The target is an AbiTii domain-containing protein from Sphingobacteriaceae.

Target sequence: MSSNHIFFLQEVINDLIKTDGSIEPALFKLNYFARLIKNQELLDYTDAEINGYKGKEPPGYRKAIATLTVTLQSGAYSQIKEVPISMLEEPFNTHFLYQGVYEGIKVIESMGLKSHKNDSPLIRVDLPLEMIPYIQPAALKLYRSNISIQVVGAMITANANIIIQIPSTVKSKLLAFCMELADHFGYDIEIKSFNEKQTVNNHFVTNYIKNEITNNGDGNVNNTGNDSNLEATIAVKAPD

Starting nanobody (VHH) binder, numbered sequentially along the chain: EVQLVESGGGLVQAGGSLRLSCVASGIILSNNALAWYRQPPGNERDWVATIFGGFTFYADSVKGRFTVSRDNAKNTLYLQMNSLEPEDTATYYCWDNKNKIWGQGTLVTVSS

Predicted complex (target, then binder):
Amino acid sequence: MSSNHIFFLQEVINDLIKTDGSIEPALFKLNYFARLIKNQELLDYTDAEINGYKGKEPPGYRKAIATLTVTLQSGAYSQIKEVPISMLEEPFNTHFLYQGVYEGIKVIESMGLKSHKNDSPLIRVDLPLEMIPYIQPAALKLYRSNISIQVVGAMITANANIIIQIPSTVKSKLLAFCMELADHFGYDIEIKSFNEKQTVNNHFVTNYIKNEITNNGDGNVNNTGNDSNLEATIAVKAPD
Amino acid sequence: EVQLVESGGGLVQAGGSLRLSCVASGIILSNNALAWYRQPPGNERDWVATIFGGFTFYADSVKGRFTVSRDNAKNTLYLQMNSLEPEDTATYYCWDNKNKIWGQGTLVTVSS
Repeated sequence: MSSNHIFFLQEVINDLIKTDGSIEPALFKLNYFARLIKNQELLDYTDAEINGYKGKEPPGYRKAIATLTVTLQSGAYSQIKEVPISMLEEPFNTHFLYQGVYEGIKVIESMGLKSHKNDSPLIRVDLPLEMIPYIQPAALKLYRSNISIQVVGAMITANANIIIQIPSTVKSKLLAFCMELADHFGYDIEIKSFNEKQTVNNHFVTNYIKNEITNNGDGNVNNTGNDSNLEATIAVKAPD
Repeated sequence: EVQLVESGGGLVQAGGSLRLSCVASGIILSNNALAWYRQPPGNERDWVATIFGGFTFYADSVKGRFTVSRDNAKNTLYLQMNSLEPEDTATYYCWDNKNKIWGQGTLVTVSS
């Protein structure tokens, strides 16, 4: 039996436009909407944003450009230096270019508040010692002089700005999604009416999520003329 | 709280196989460098294998016989041990490099 519920889209929009509010209430309401319309793509997306990306890759807006730094030792002295990831041998020179943020949205919002109160980096991956032999040739090429030096540690960090940017990006994408829903179905969405054309209506919703929010389509290059975009597309093509 | 629990150890004849598991609770393993170590009786803990970012690394003594892998959906690290030798007898530990924690260990005994 079809539900005779009305989903009030304006309540989601109100949550999203609050300047000081969490976006988690909007995510819960859209998770509920996904259950009412039986849309698995919206359900999976909202669940992952609420609870974290467990066992799957997060969307691109959750991936930050990574920086590799090494600890160089020479006798009693040591220093921390950057090594371009592109100087590493294949496959490390492409695999470590981006670091993903897997935590749910409420954790990320909490991290953003802490970031404002101190300068500590929030995204850090200490490399295992087994990685040193794969880093050392690049580091020595860049920094070797007459003094013997050795890499004794390495880490990957990412720009903490992504912690602030993720909630804003989700808010923007969800607001655009809500406006598309309103344009297509109205602000008062009668679930019974939606479900009478469930396949067609859910095809619209699913395609929007895949193409506009997660960008999980085919990964093909959209010919933008941006050289950095072209290089990223080439890297995606390599793993098969 | 945060815990790594190994299982799958036991007694096996030389030439046999075992698969060890290490299940994490209280943490998400997906980006962590994870390793297996082993401690032979009366000896220090030796590195066996590491998995990081989809890359695997092995001690020379186990290369070709052991395979490390993980299942991020199950939050589990595995060690497949084939062609076991009596020298592989040890307590096997998993290690999470990010959180700097060890599991409790699982005993593997390889009889001749």

All structures and outcomes described here are computed predictions, and none has been measured experimentally.

The first mutant carries I28->W in CDR1, where the binder's isoleucine only grazes target K54. The mutation is computed to be favorable, and this mutant replaces the starting design as the reference, the best design so far. W28 also only grazes K54, but the pose shifts: binder L29 gains target Y102 and E103, and binder S30 hydrogen-bonds to the target G55 backbone, while binder F55 loses target F96. The benefit may therefore come from repositioning the loop.

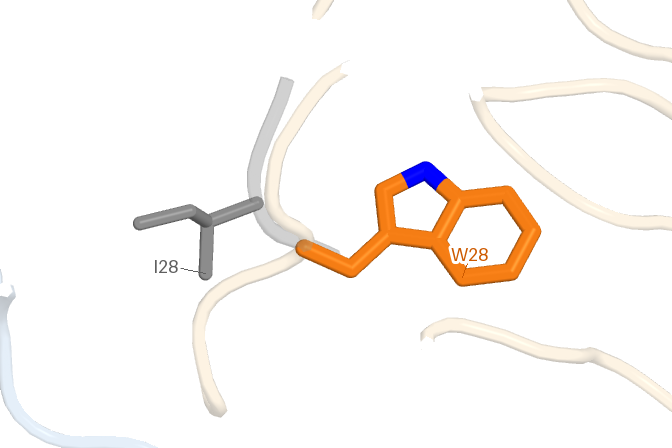
I28->W, with the old side chain gray and the new one orange; target residues, blue in other close-ups, are too distant to be drawn. In every panel, a dashed line is a polar contact in that particular model; only those that persist from model to model count as bonds in the text.

The next mutant combines N31->T and L34->V in CDR1. N31 rests against target Y102, whereas L34 has no lasting target contact. The pair is strongly disfavored by the calculation. No reliable binding arrangement emerges, so contacts cannot explain the result, and neither mutation can be blamed alone.

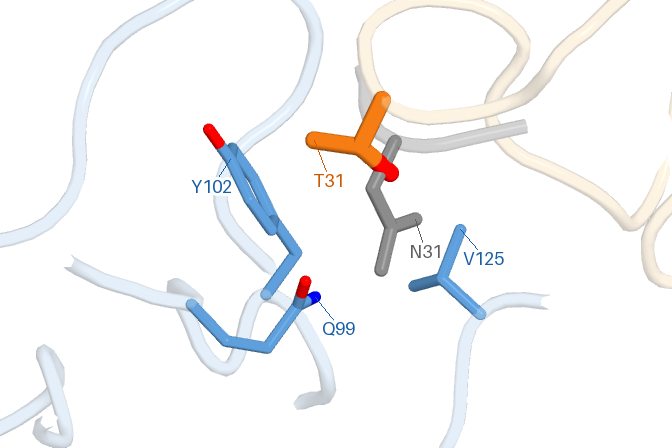
N31->T beside target Q99, Y102 and V125.

In CDR3, N97->G removes a side chain that hydrogen-bonds to the backbone of target D126. This mutation is predicted to destabilize the complex greatly, and the binder can no longer be placed with confidence. The asparagine probably anchors the loop, and glycine may add flexibility as well as removing the bond.

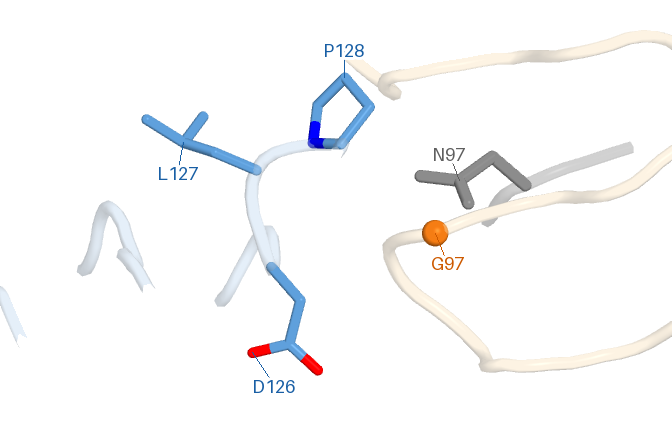
N97->G beside target D126, L127 and P128.

I27->L in CDR1 is paired with F55->Y in CDR2. I27 contacts target K54, and F55 lies against target P91, F92 and H95. The mutant is computed to be unfavorable. Y55 keeps those partners and adds a hydrogen bond to H95, but L27 disengages. In the shifted pose, binder L29, S30 and N31 lose target E103, G55 and Y102, respectively. The loosening of CDR1 plausibly outweighs the new bond.

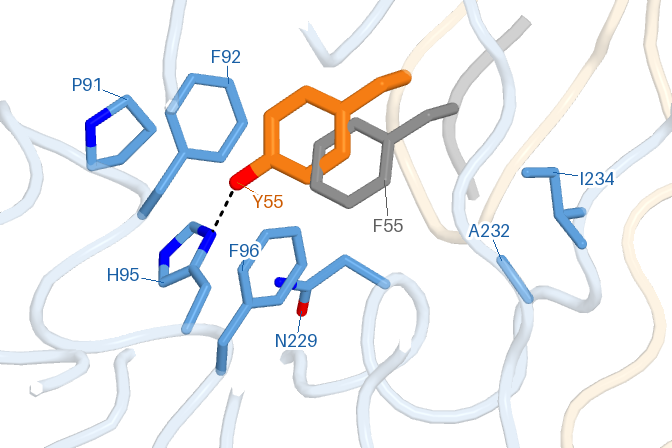
F55->Y with nearby target residues, including P91, F92, H95 and F96.

F57->D replaces a CDR2 ring that touches target E130, M131, Y134 and V236. The calculation strongly disfavors it and yields no dependable pose. Aspartate likely suits this site poorly because it gives up nonpolar surface and brings a negative charge near target E130.

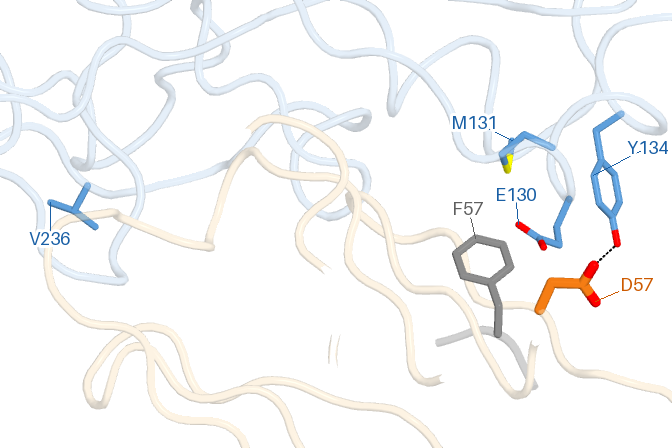
F57->D among target E130, M131, Y134 and V236.

Another CDR1 mutant joins L29->A with A33->L. L29 contacts target Y102 and E103, and A33 sits against target P128. Together the mutations are predicted to destabilize the complex severely, leaving its geometry uncertain. Lost packing at position 29, crowding at position 33, or both could be responsible.

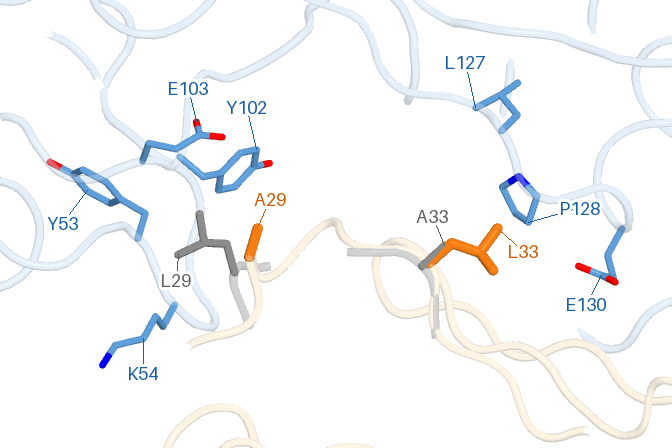
L29->A and A33->L overlaid on the reference pose, near target residues including Y102, E103 and P128.

F55->Y is next combined with S30->R. Binder S30 bonds to the target G55 backbone and touches Y102, while binder F55 meets target P91, F92 and H95. This combination is computed to be highly unfavorable. R30 keeps Y102 and bonds to the target Y53 backbone instead, and Y55 adds target F96 and a hydrogen bond to H95. As the pose shifts, binder W28 and A73 gain contacts, but L29 loses target Y102 and E103, and binder N31 loses Y102. Both Y55 mutants thus disturb CDR1, although neither isolates the tyrosine.

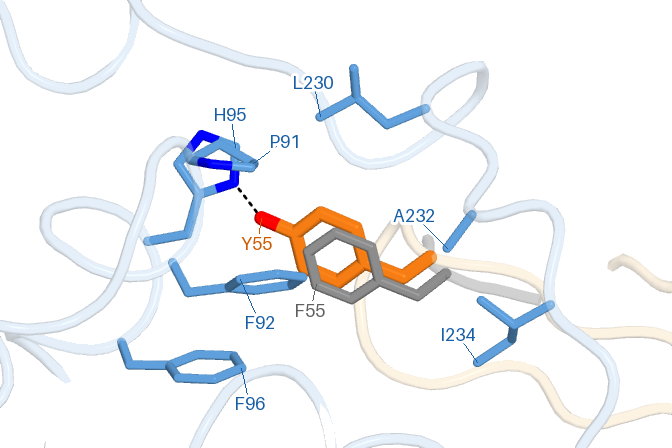
F55->Y in the mutant also carrying S30->R, near target P91, F92, H95 and F96.

G54->D and F57->I both alter CDR2. G54 forms a backbone-to-backbone hydrogen bond with target A232, and F57 covers target E130, M131, Y134 and V236. The mutant is strongly disfavored by the calculation. D54 makes a backbone hydrogen bond with target S228, I57 retains only M131, and the shifted pose separates binder S30 from target G55 and binder N31 from target Y102. Isoleucine may be unable to span the surface that the ring covers, though D54 could also contribute.

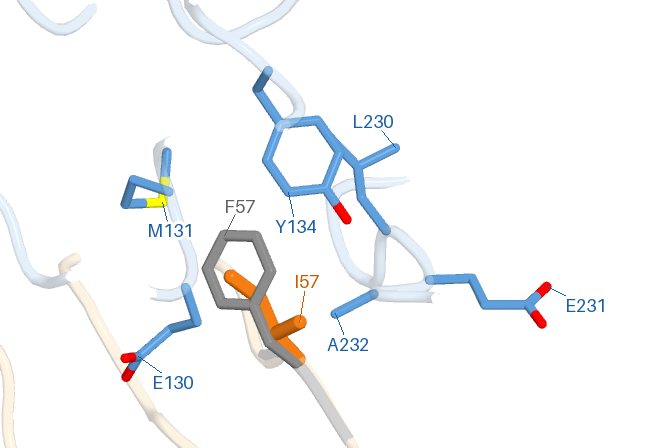
F57->I with nearby target residues, including E130, M131 and Y134.

G53->R in CDR2 comes with K98->N in CDR3. The original residues merely brush target H95 and E103, respectively. The pair is predicted to stabilize the complex and joins W28 in the new reference. R53 lies against target F96 and hydrogen-bonds to Q99 and the Y98 backbone, while binder N98 bonds to the backbone of target R124 and D126. The pose shifts, bringing binder W28, F55 and A73 onto target E103, F96 and K54, respectively, at the cost of the binder's L29 contacts and its S30 bond to G55. Engaging two nearly idle positions probably explains the gain, but their shares cannot be separated.

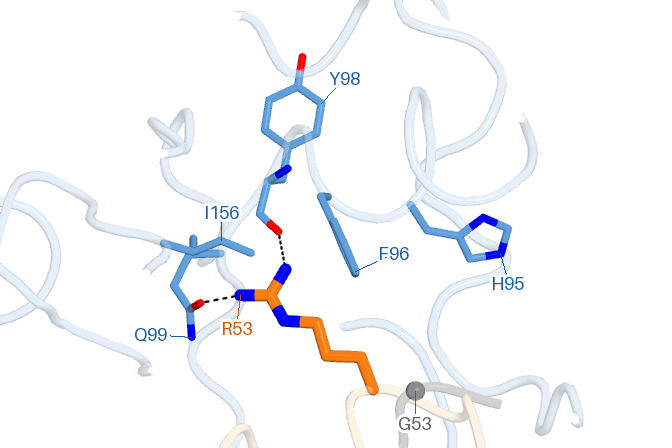
G53->R among target H95, F96, Y98, Q99 and I156.

On this reference, W28->L is combined with G54->I. W28 now touches target E103, and G54 pairs its backbone with that of target I234. The mutant is computed to be roughly neutral and is not carried forward. L28 contacts target K54 and Y102, and I54 contacts target H95. Binder R53 gains a bond to the H95 backbone, while binder A73 loses K54. The exchanges appear to balance.

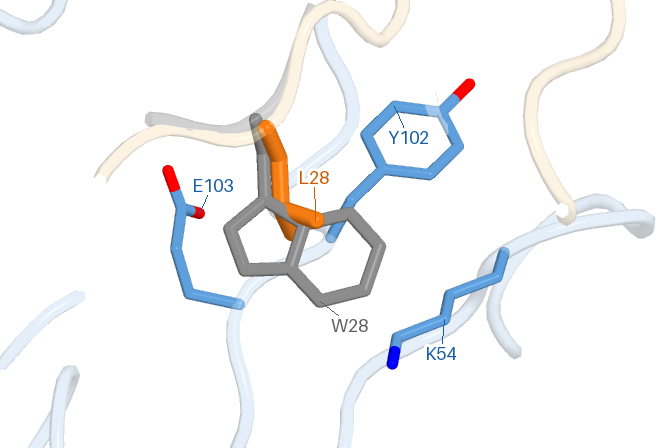
W28->L beside target K54, Y102 and E103.

G54->N alone replaces the glycine whose backbone bonds to target I234. Predicted stability is essentially unchanged, and the reference stands. N54 preserves that bond and touches target A232, while binder N31 and R53 gain hydrogen bonds to target Q99 and the H95 backbone, respectively. These polar contacts may only repay the cost of displacing water.

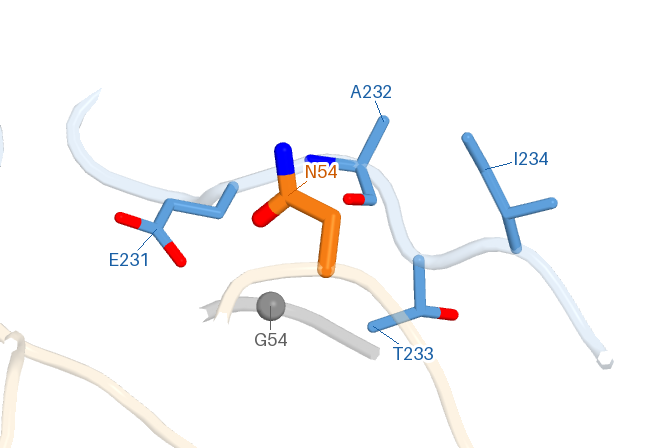
G54->N beside target E231, A232, T233 and I234.

In CDR1, S30->E is paired with N31->T. Both original residues touch target Y102; S30 also hydrogen-bonds to target E103, and N31 to the target G100 backbone. The calculation favors this mutant, which becomes the reference. Both positions keep Y102 but give up their earlier bonds, and E30 bonds to the target G55 backbone. The pose shifts so that binder W28 also reaches Y102, while binder A73 leaves target K54. Closer packing around Y102 may underlie the gain. T31 is tolerated here, suggesting that its earlier outcome reflects L34->V or the different background.

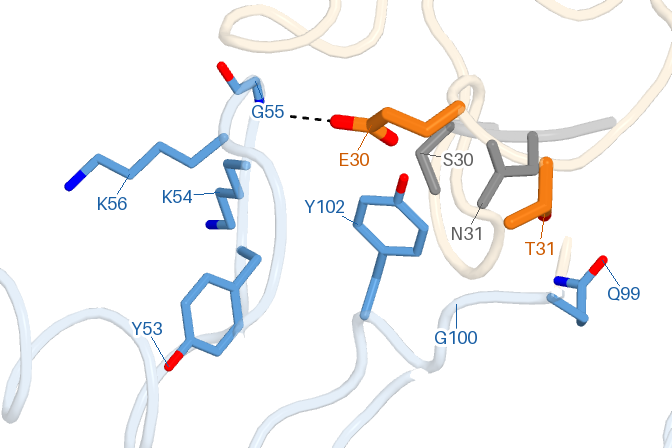
S30->E and N31->T with nearby target residues, including G55, G100 and Y102.

N32->D in CDR1 and N99->D in CDR3 change residues with no persistent target contact. The calculation neither favors nor disfavors the pair appreciably, so the reference is kept. D32 just reaches target V125 and D99 remains unengaged, consistent with peripheral positions that tolerate charge.

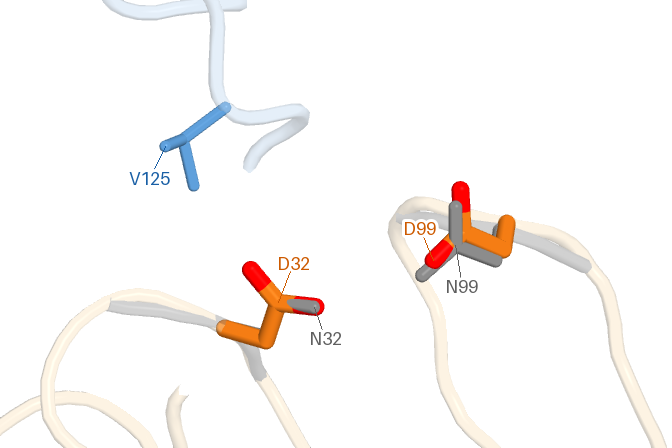
N32->D and N99->D, shown with target V125.

A33->L is then combined with T50->H in CDR2. Both original residues rest on target P128, and T50 also hydrogen-bonds to target E130. The mutant is predicted to destabilize the complex greatly, with no trustworthy pose. Larger side chains probably crowd P128. This fits both L33 mutants, although each carries a second mutation.

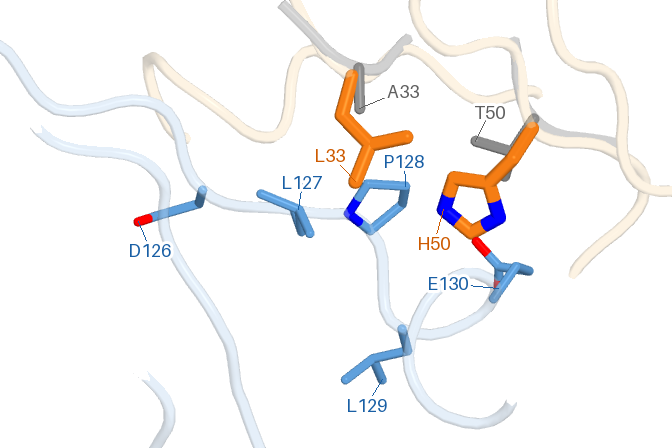
A33->L and T50->H overlaid on the reference pose, beside target D126 through E130.

The best design overall carries I28->W, S30->E, N31->T, G53->R and K98->N, and is computed to be far more favorable than the start, with a confidently predicted interface.

Final sequence: EVQLVESGGGLVQAGGSLRLSCVASGIWLETNALAWYRQPPGNERDWVATIFRGFTFYADSVKGRFTVSRDNAKNTLYLQMNSLEPEDTATYYCWDNNNKIWGQGTLVTVSS

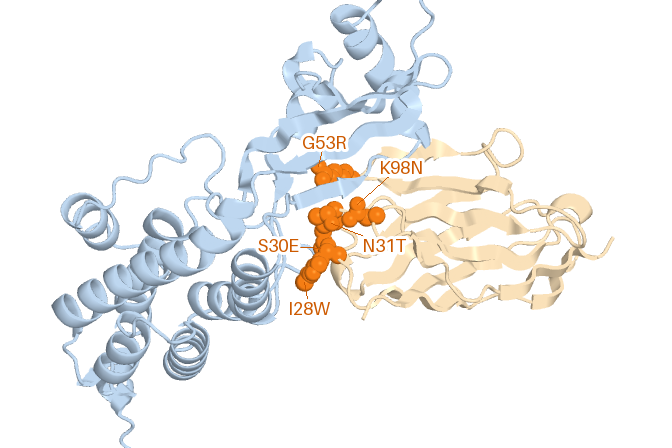
The final complex, with the target pale blue, the binder pale orange and the side chains that differ from the start as orange spheres.

Against this target, the predictions favor an aromatic CDR2. Binder F52 covers target F96, V125, L127, P128 and M131; binder F55 meets target P91, F92, H95 and F96; and binder F57 meets target E130 and M131. The binder's small A33 and T50 accommodate target P128, and its framework W47 touches E130. In CDR1, a large W28 spans target G52 to K54, Y102 and E103, with binder E30 and T31 also against Y102, although leucine at 28 does about as well when paired with I54.

Around this core, the predictions favor polar side chains that hydrogen-bond to the target, especially its backbone: binder N97 to D126 and L127, N98 to R124 and D126, and E30 to G55. Binder R53 adds a bond to target Q99, and binder K100 a salt bridge to target D126. The calculations argue against glycine at binder position 97 and aspartate at 57. Less certainly, since the evidence comes from paired mutations, they also disfavor isoleucine at 57, tyrosine at 55, valine at 34 and added bulk at 33 and 50.